# Editing a minibinder against cyclic pyranopterin monophosphate synthase

The target is cyclic pyranopterin monophosphate synthase: MSKLSHIDKGNRPTMVDVSHKKATDRTAHARTLVEFPADVASRFSGGDIETAKGPVFVTAIIAGVMAAKRTHELIPFCHPLGLDNCNITIELDEKKRVVIDCHCKVHHRTGVEMEALTGASVAALTVYDMCKALSHEITISQTRLISKTGGKHEYHDDSA

The starting binder is: SEEERRKRRLLRRMRRFLRDLRNYRFNDSQDVKDIIKVIESEIRLIENGTTEASVEQEERMLELAKRLFADEVEEQRR

This is the structural model for those sequences.
């Protein structure tokens, strides 16, 4: 038991064994799913979805990357970060669900999990918007952080 | 008609932007590749008359793509 911080003359705090934020290479990976009714989903092939408004997956990737880079404009307590990398992939899984993965990287004193979550989320909204003529029953689900690295504590969702 | 003129101007702007993307020194970045794919697809849909996007929606898409490209150019200057 030590309840005392390190205190020197003048009753000022001195160095304690503190976690301190230093600029490191930090990553985050977020995922979300977009699901369609089975009768609609059964018509999807393994490639991009083409609509009369354009190609769905690549359009959603563009939107998601833009959103990740501008997370600080949307989430009030996020500060601007200069992302070193933002990569979004969108693929159909074996169950014909649209799986969106957003990976962000930065060299900074704070993590990028909000940027990854924002990128995945806006990509999902773009898929929804471009596909809404196909069904009223499209769902966006399971938006979550999969992993983060480079900070004081690392995280990985082992169920991913 | 005025709508046809607006559409022709949009196509010219898209083609000019596509040339800029293809001539960009770092056009192998994934962002630039993705923008090229989208602009090429939208041009085809507009020319074929099969687009359901309005001219205004296509103009907004073009401006979004230009913003992403501007971000890429700024990043490479660093």
């Amino acid at each position: 038991m030590s309840k005392l911080s390190h205190i020197d003359k003048g009753n000022r705090p001195t160095m304690v064994d503190v976690s301190h934020k230093k600029a490191t290479d930090r990553t985050a990976h977020a995922r979300t799913l977009v699901e369609f009714p089975a009768d609609v989903a059964s018509r999807f092939s393994g490639g991009d979805i083409e609509t009369a408004k354009g190609p769905v997956f690549v359009t959603a990737i563009i939107a998601g990357v833009m959103a990740a880079k501008r997370t600080h404009e949307l989430i009030p307590f996020c500060h601007p970060l200069g992302l070193d990398n933002c990569n979004i992939t969108i693929e159909l899984d074996e169950k014909k669900r649209v799986v969106i993965d957003c990976h962000c990287k930065v060299h900074h004193r704070t993590g990028v999990e909000m940027e990854a979550l924002t990128g995945a989320s806006v990509a999902a909204l773009t898929v929804y918007d471009m596909c809404k003529a196909l069904s009223h029953e499209i769902t966006i689900s399971q938006t979550r952080l999969i992993s983060k690295t480079g900070g004081k504590h690392e995280y990985h969702d082992d169920s991913a | 008609s005025e709508e046809e003129r607006r559409k022709r101007r949009l196509l010219r702007r898209m083609r000019r932007f596509l040339r800029d993307l293809r001539n960009y020194r770092f056009n192998d970045s994934q962002d630039v590749k993705d923008i090229i794919k989208v602009i090429e697809s939208e041009i085809r849909l507009i020319e074929n008359g099969t687009t359901e996007a309005s001219v205004e929606q296509e103009e907004r898409m073009l401006e979004l793509a230009k913003r992403l490209f501007a971000d890429e150019v700024e990043e490479q200057r660093r």

All structures and binding effects here are computed predictions, not experimental findings.

## M61Y

Judge the M61Y candidate: does binding drop? Yes, it is predicted to drop. Met61, in the binder's third helix, rests against the target's Thr59. Tyrosine keeps that contact and adds a hydrogen bond, so the contacts alone don't explain the loss. The starting binder remains the best design so far.

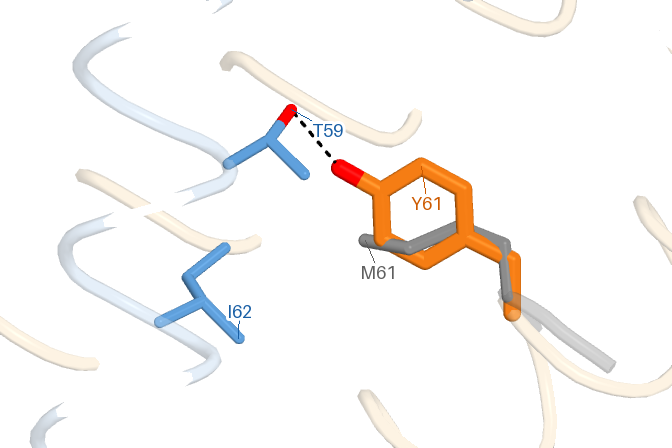
M61Y near the target's Thr59 and Ile62, with the old side chain gray, the new one orange and target residues blue. Dashes in these pictures mark polar contacts in a single prediction; the text follows the consensus of the predictions, so the two can differ.

## D34T/S41D

Should D34T/S41D go into the next round? No, the pair is predicted to undermine binding badly. In the binder's second helix, Asp34 lies against the target's Val58 and Ile62, and Ser41 against its Pro55. The edited binder cannot be placed reliably on the target, and either edit could be responsible.

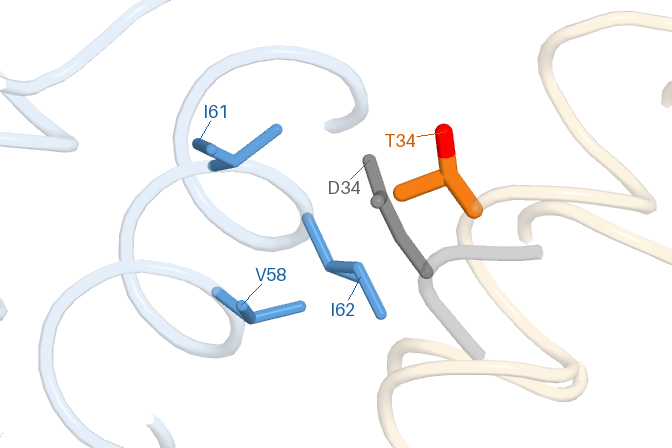
D34T with the target's Val58, Ile61 and Ile62.

## E75A

Could E75A give the binder a tighter hold? No, the predicted hold stays similar. Alanine gives up the salt bridge from Glu75, late in the third helix, to the target's Lys69, and binder Met61 also loses touch with target Thr59. That bridge appears dispensable, but with nothing gained, Glu75 stays.

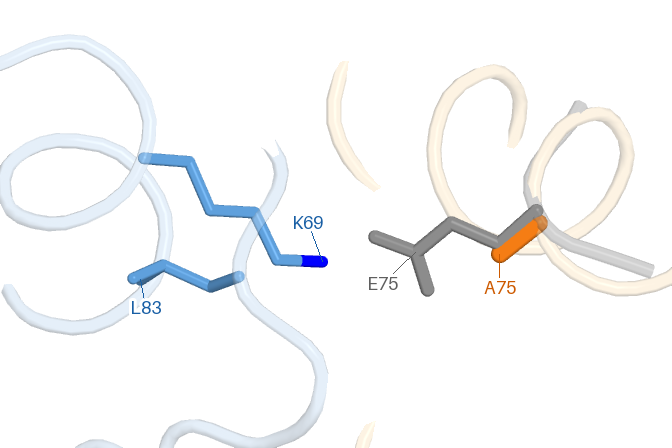
E75A with the target's Lys69 and Leu83.

## E52F/A53L/E75A

Suppose E52F/A53L/E75A were introduced: what would happen to binding? It would probably weaken sharply, so the edits are dropped. The binder's loop residue Glu52 originally makes a backbone-to-backbone hydrogen bond with target Ala52, while binder Ala53 grazes target Ala52 and Lys53. This candidate has no dependable docking position. Since E75A alone changes little, suspicion falls on the loop edits.

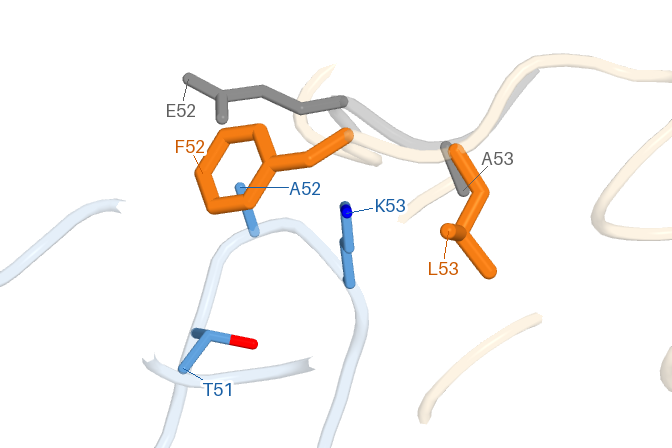
E52F and A53L laid onto the earlier design's pose, with the target's Thr51, Ala52 and Lys53.

## L68A

Does binding drop with L68A? Yes, steeply in the model. Leu68, in the binder's third helix, covers the target's Ile62 and Met66, whereas alanine reaches only Met66. The binder also loses its Asp31 and Asp71 salt bridges and its Met61 contact. Leucine's hydrophobic bulk seems to seat the surrounding interface, and it stays.

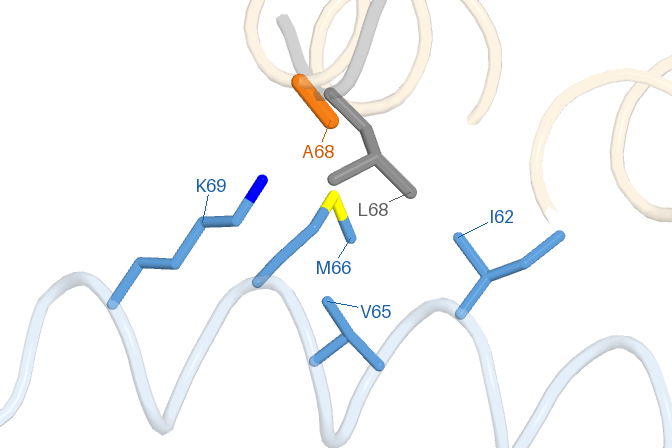
L68A with the target's Ile62, Val65, Met66 and Lys69.

## E75W

Does E75W belong in the next round? Yes, it is predicted to boost binding, and this becomes the best design so far. The binder trades its salt bridge to target Lys69 for a light touch on target Leu83 and Asp84, and its Met61 loses contact with target Thr59. Tryptophan may cover some extra surface, but such faint contacts hardly explain the gain.

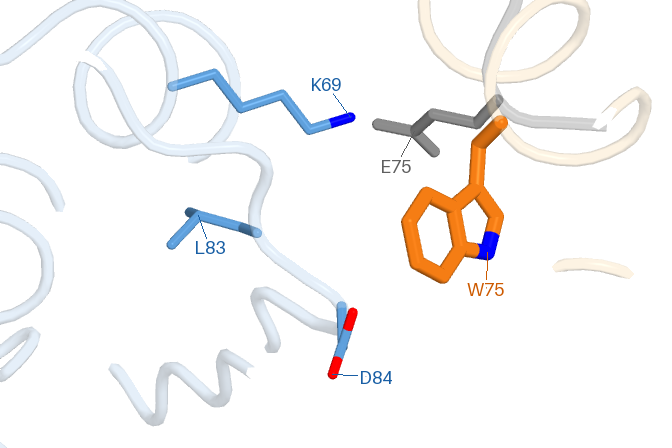
E75W with the target's Lys69, Leu83 and Asp84.

## E42L/R67D

Could E42L/R67D tighten the hold? Yes, a tighter hold is predicted, and both edits are carried forward. Binder Arg67, in the third helix, leans on target Met66 but sits near the positive Arg70. Aspartate turns that repulsion into a salt bridge. In the second helix, Glu42 skims target Lys53, Gly54 and Pro55, and leucine skims only Lys53.

Binder Leu45 now meets target Ala52, and Met61 reaches Thr59 and Ile62, though binder Asp31 loses its bridge to Lys69. The charge reversal is an appealing explanation, but the two edits are not tested separately.

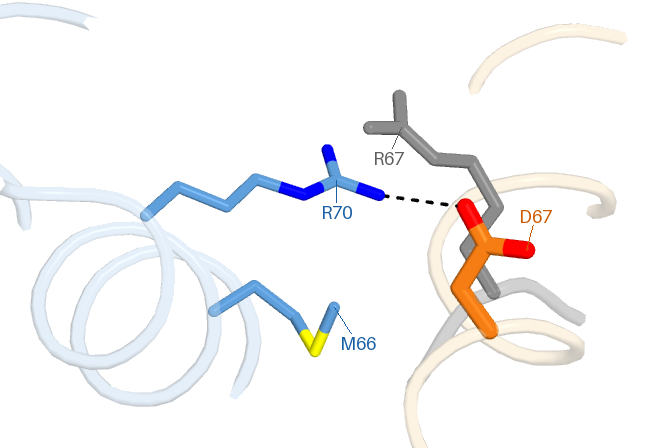
R67D with the target's Met66 and Arg70.

## W75K

What would happen to binding with W75K? Probably little change at all. In the best design so far, binder Trp75 rests on target Asp84. Lysine only brushes it, forming no salt bridge despite the opposite charge. An aromatic ring does not look essential here, but tryptophan is kept.

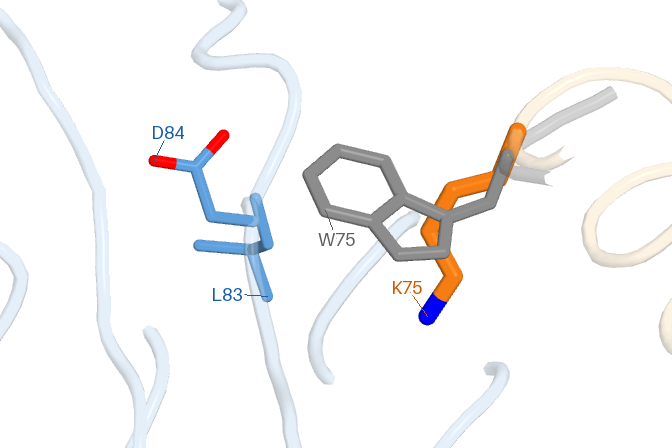
W75K with the target's Leu83 and Asp84.

## R22E/F26G/M61Y

Judge R22E/F26G/M61Y: does binding drop? Yes, the predicted drop is large, and the edits are set aside. Binder Tyr61 again hydrogen-bonds to target Thr59, but lacks methionine's contact with Ile62, and binder Leu64 comes away from target Ala63. Binder positions 22, in the first helix, and 26, in a loop, have no lasting target contact before or after. They might disturb the binder's own fold, adding to the cost of tyrosine.

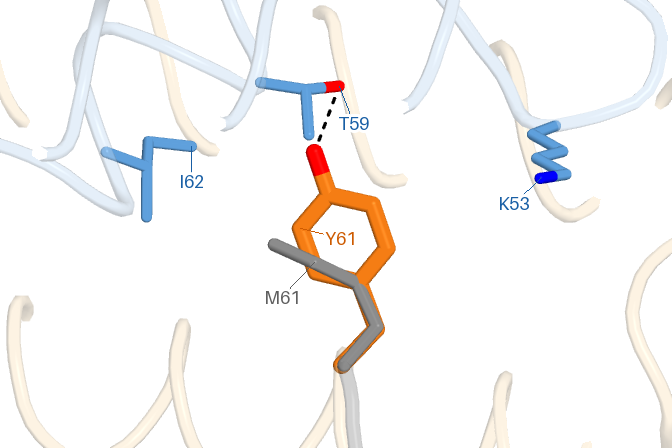
M61Y with the target's Lys53, Thr59 and Ile62.

## D34W/I35Y/D71W

Should D34W/I35Y/D71W advance? No, binding is expected to suffer badly. Binder Trp34 keeps aspartate's contact with target Val58 but swaps Ile62 for Ile61. Tyr35 presses against Ile62, which the binder's Ile35 only grazes. Binder Asp71, by now paired with target Lys69, becomes a tryptophan that touches the lysine but cannot form a salt bridge. Crowding or the lost charge pair could be to blame.

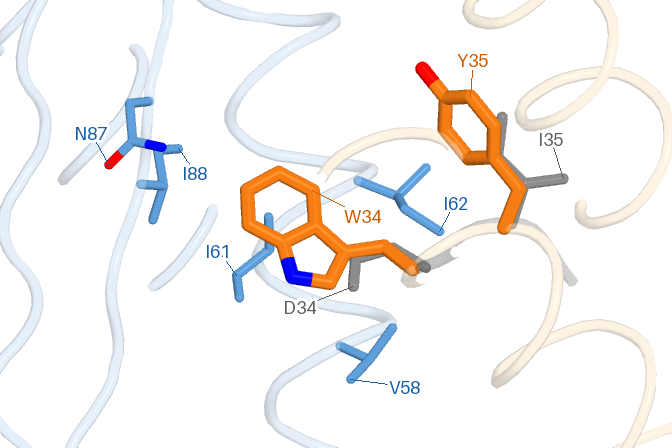
D34W and I35Y with the target's Val58, Ile61, Ile62, Asn87 and Ile88.

## T51S/D67R

Could T51S/D67R give a firmer grip? No, the modelled grip is looser, so neither edit is kept. The binder's loop residue Thr51 hydrogen-bonds to the backbone of target Ala52, which serine merely brushes. Restoring binder Arg67 replaces the salt bridge to target Arg70 with like charges side by side. This fits a preference for an acid at 67, though the lost hydrogen bond may also matter.

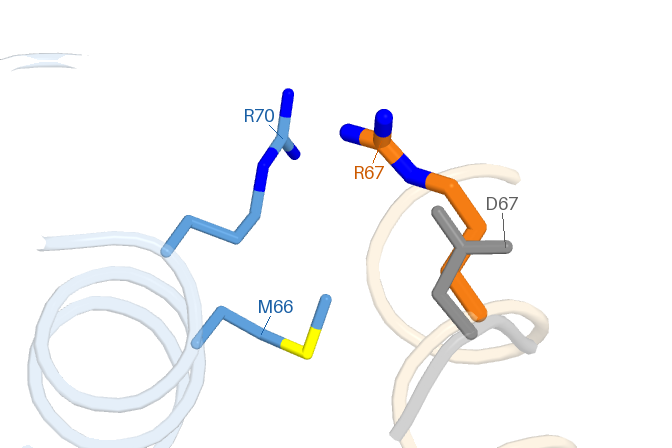
D67R with the target's Met66 and Arg70.

## D34N/A53L/S54T

Suppose the binder took on D34N/A53L/S54T: how would binding respond? It would likely improve, making this the best design so far. Binder Asn34 keeps aspartate's contacts with target Val58 and Ile62 while removing a charge beside those hydrophobic residues. In the binder's loop, Leu53 settles against target Lys53, which alanine only skims. Neither Ser54 nor Thr54 engages the target consistently. The first two edits both make chemical sense, but the credit cannot be divided.

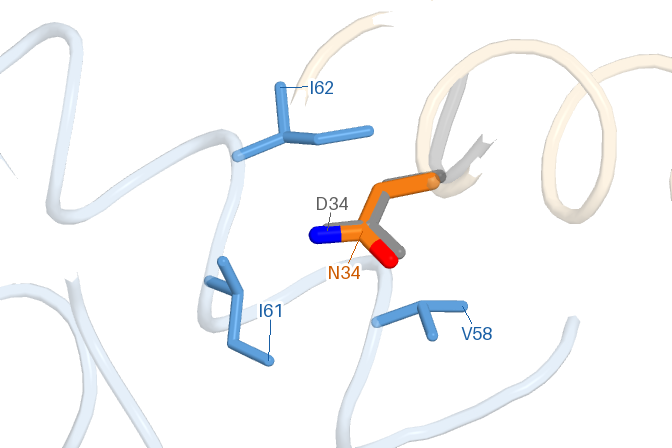
D34N with the target's Val58, Ile61 and Ile62.

## S41R/E52Q/L53W

Does binding fall with S41R/E52Q/L53W? Yes, it is predicted to fall a long way, and the candidate is dropped. Binder Ser41 sits against target Pro55, whereas arginine only grazes Glu50. Binder Gln52 loses the backbone hydrogen bond to target Ala52, and Trp53 touches target Met130 instead of Lys53. Binder Leu64 also leaves target Met66. Together these changes suggest that the binder has shifted out of its seat.

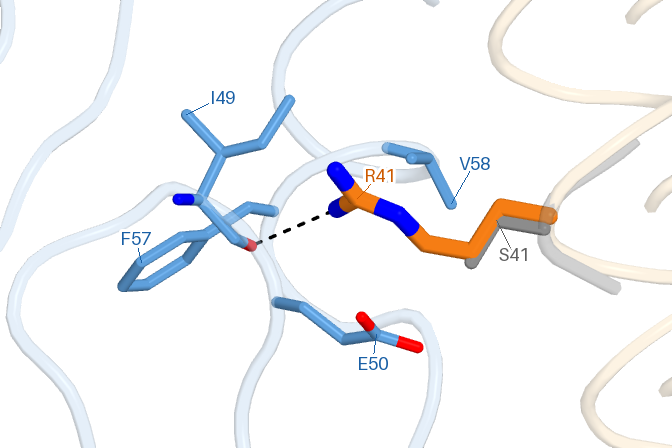
S41R, with the old binder laid onto the new pose, beside the target's Ile49, Glu50, Phe57 and Val58.

## K37W/V38H

Is K37W/V38H worth taking into another round? No, it is predicted to weaken binding severely. In the binder's second helix, Trp37 touches target Val58 just as lysine does. His38 keeps valine's contacts with target Val58 and Ile62, adds Pro55 and hydrogen-bonds to Thr59. Yet binder Asn34 and Met61 both lose Ile62. The larger side chains may wedge their neighbors away from this hydrophobic patch.

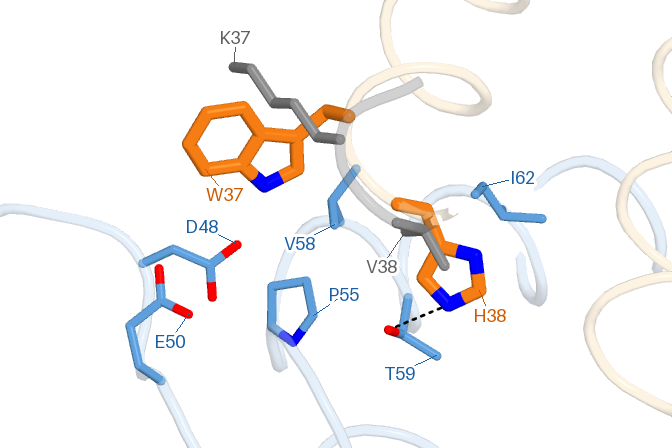
K37W and V38H with the target's Asp48, Glu50, Pro55, Val58, Thr59 and Ile62.

## L68P

Could L68P strengthen the hold? No, the computed hold is far looser, and leucine stays. Proline abandons binder Leu68's contacts with target Ile62 and Met66 and just brushes Lys69, while binder Asp71 loses its bridge to that lysine. Proline can distort a helix, but alanine also fares badly here, so missing hydrophobic bulk is the likely common cause.

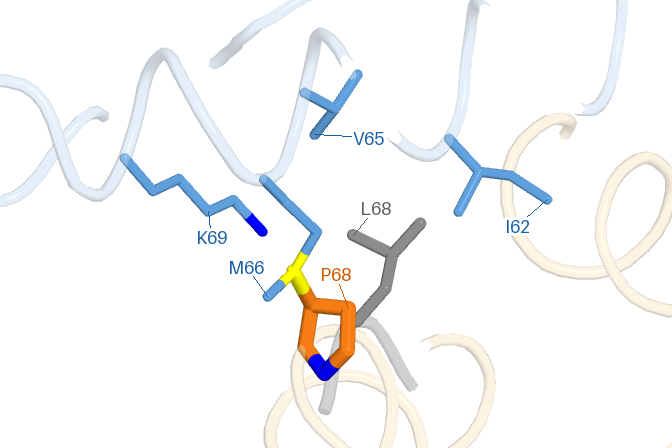
L68P with the target's Ile62, Val65, Met66 and Lys69.

## S41D/L53M

What would S41D/L53M do to binding? It would probably weaken it greatly, so the best design so far stands. Binder Met53 keeps leucine's contact with target Lys53. Binder Asp41 still touches target Pro55 but brings a negative charge near Glu50. Repulsion is plausible and would fit the D34T/S41D result, although S41D is never tested alone.

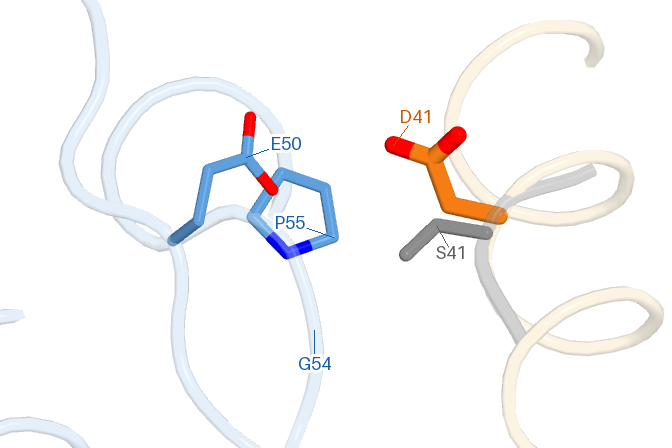
S41D with the target's Glu50, Gly54 and Pro55.

## What this target wants

The best design overall carries D34N/E42L/A53L/S54T/R67D/E75W. It is predicted to bind far better than the start, with a confidently modelled interface.

Its sequence is: SEEERRKRRLLRRMRRFLRDLRNYRFNDSQDVKNIIKVIESLIRLIENGTTELTVEQEERMLELAKDLFADEVEWQRR

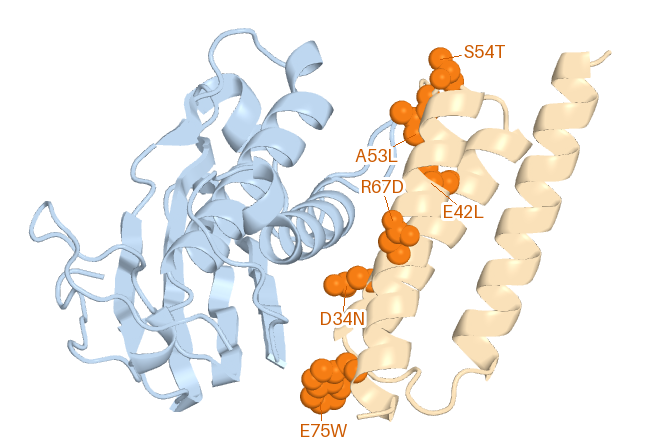
The final complex, with the target pale blue, the binder pale orange and side chains that differ from the start as orange spheres.

The predictions favor covering the target's Val58, Thr59, Ile62 and Met66 with moderately sized hydrophobic side chains: binder Val38, Met61, Leu64 and Leu68, flanked by Asn34 and Lys37. The evidence is clearest for leucine at 68 and for methionine over tyrosine at 61.

Alongside that patch, they favor acidic binder residues, with Asp67 facing target Arg70 and Asp71 facing Lys69. Binder position 75 is more forgiving, with tryptophan and lysine faring alike. At the target's loop, the favored arrangement has a small, neutral Ser41 against Pro55, Leu45 and the Glu52 backbone against Ala52, and Leu53 against Lys53.

The predictions argue against shrinking binder Leu68 or putting proline there. More tentatively, since these edits come in groups, they disfavor either charge at binder position 41, a positive charge at 67, replacing Glu52, and bulky rings at 34, 35, 37 and 38. An extra hydrogen bond to target Thr59 is no reason by itself to keep an edit, as every candidate that gains one is predicted to bind less well.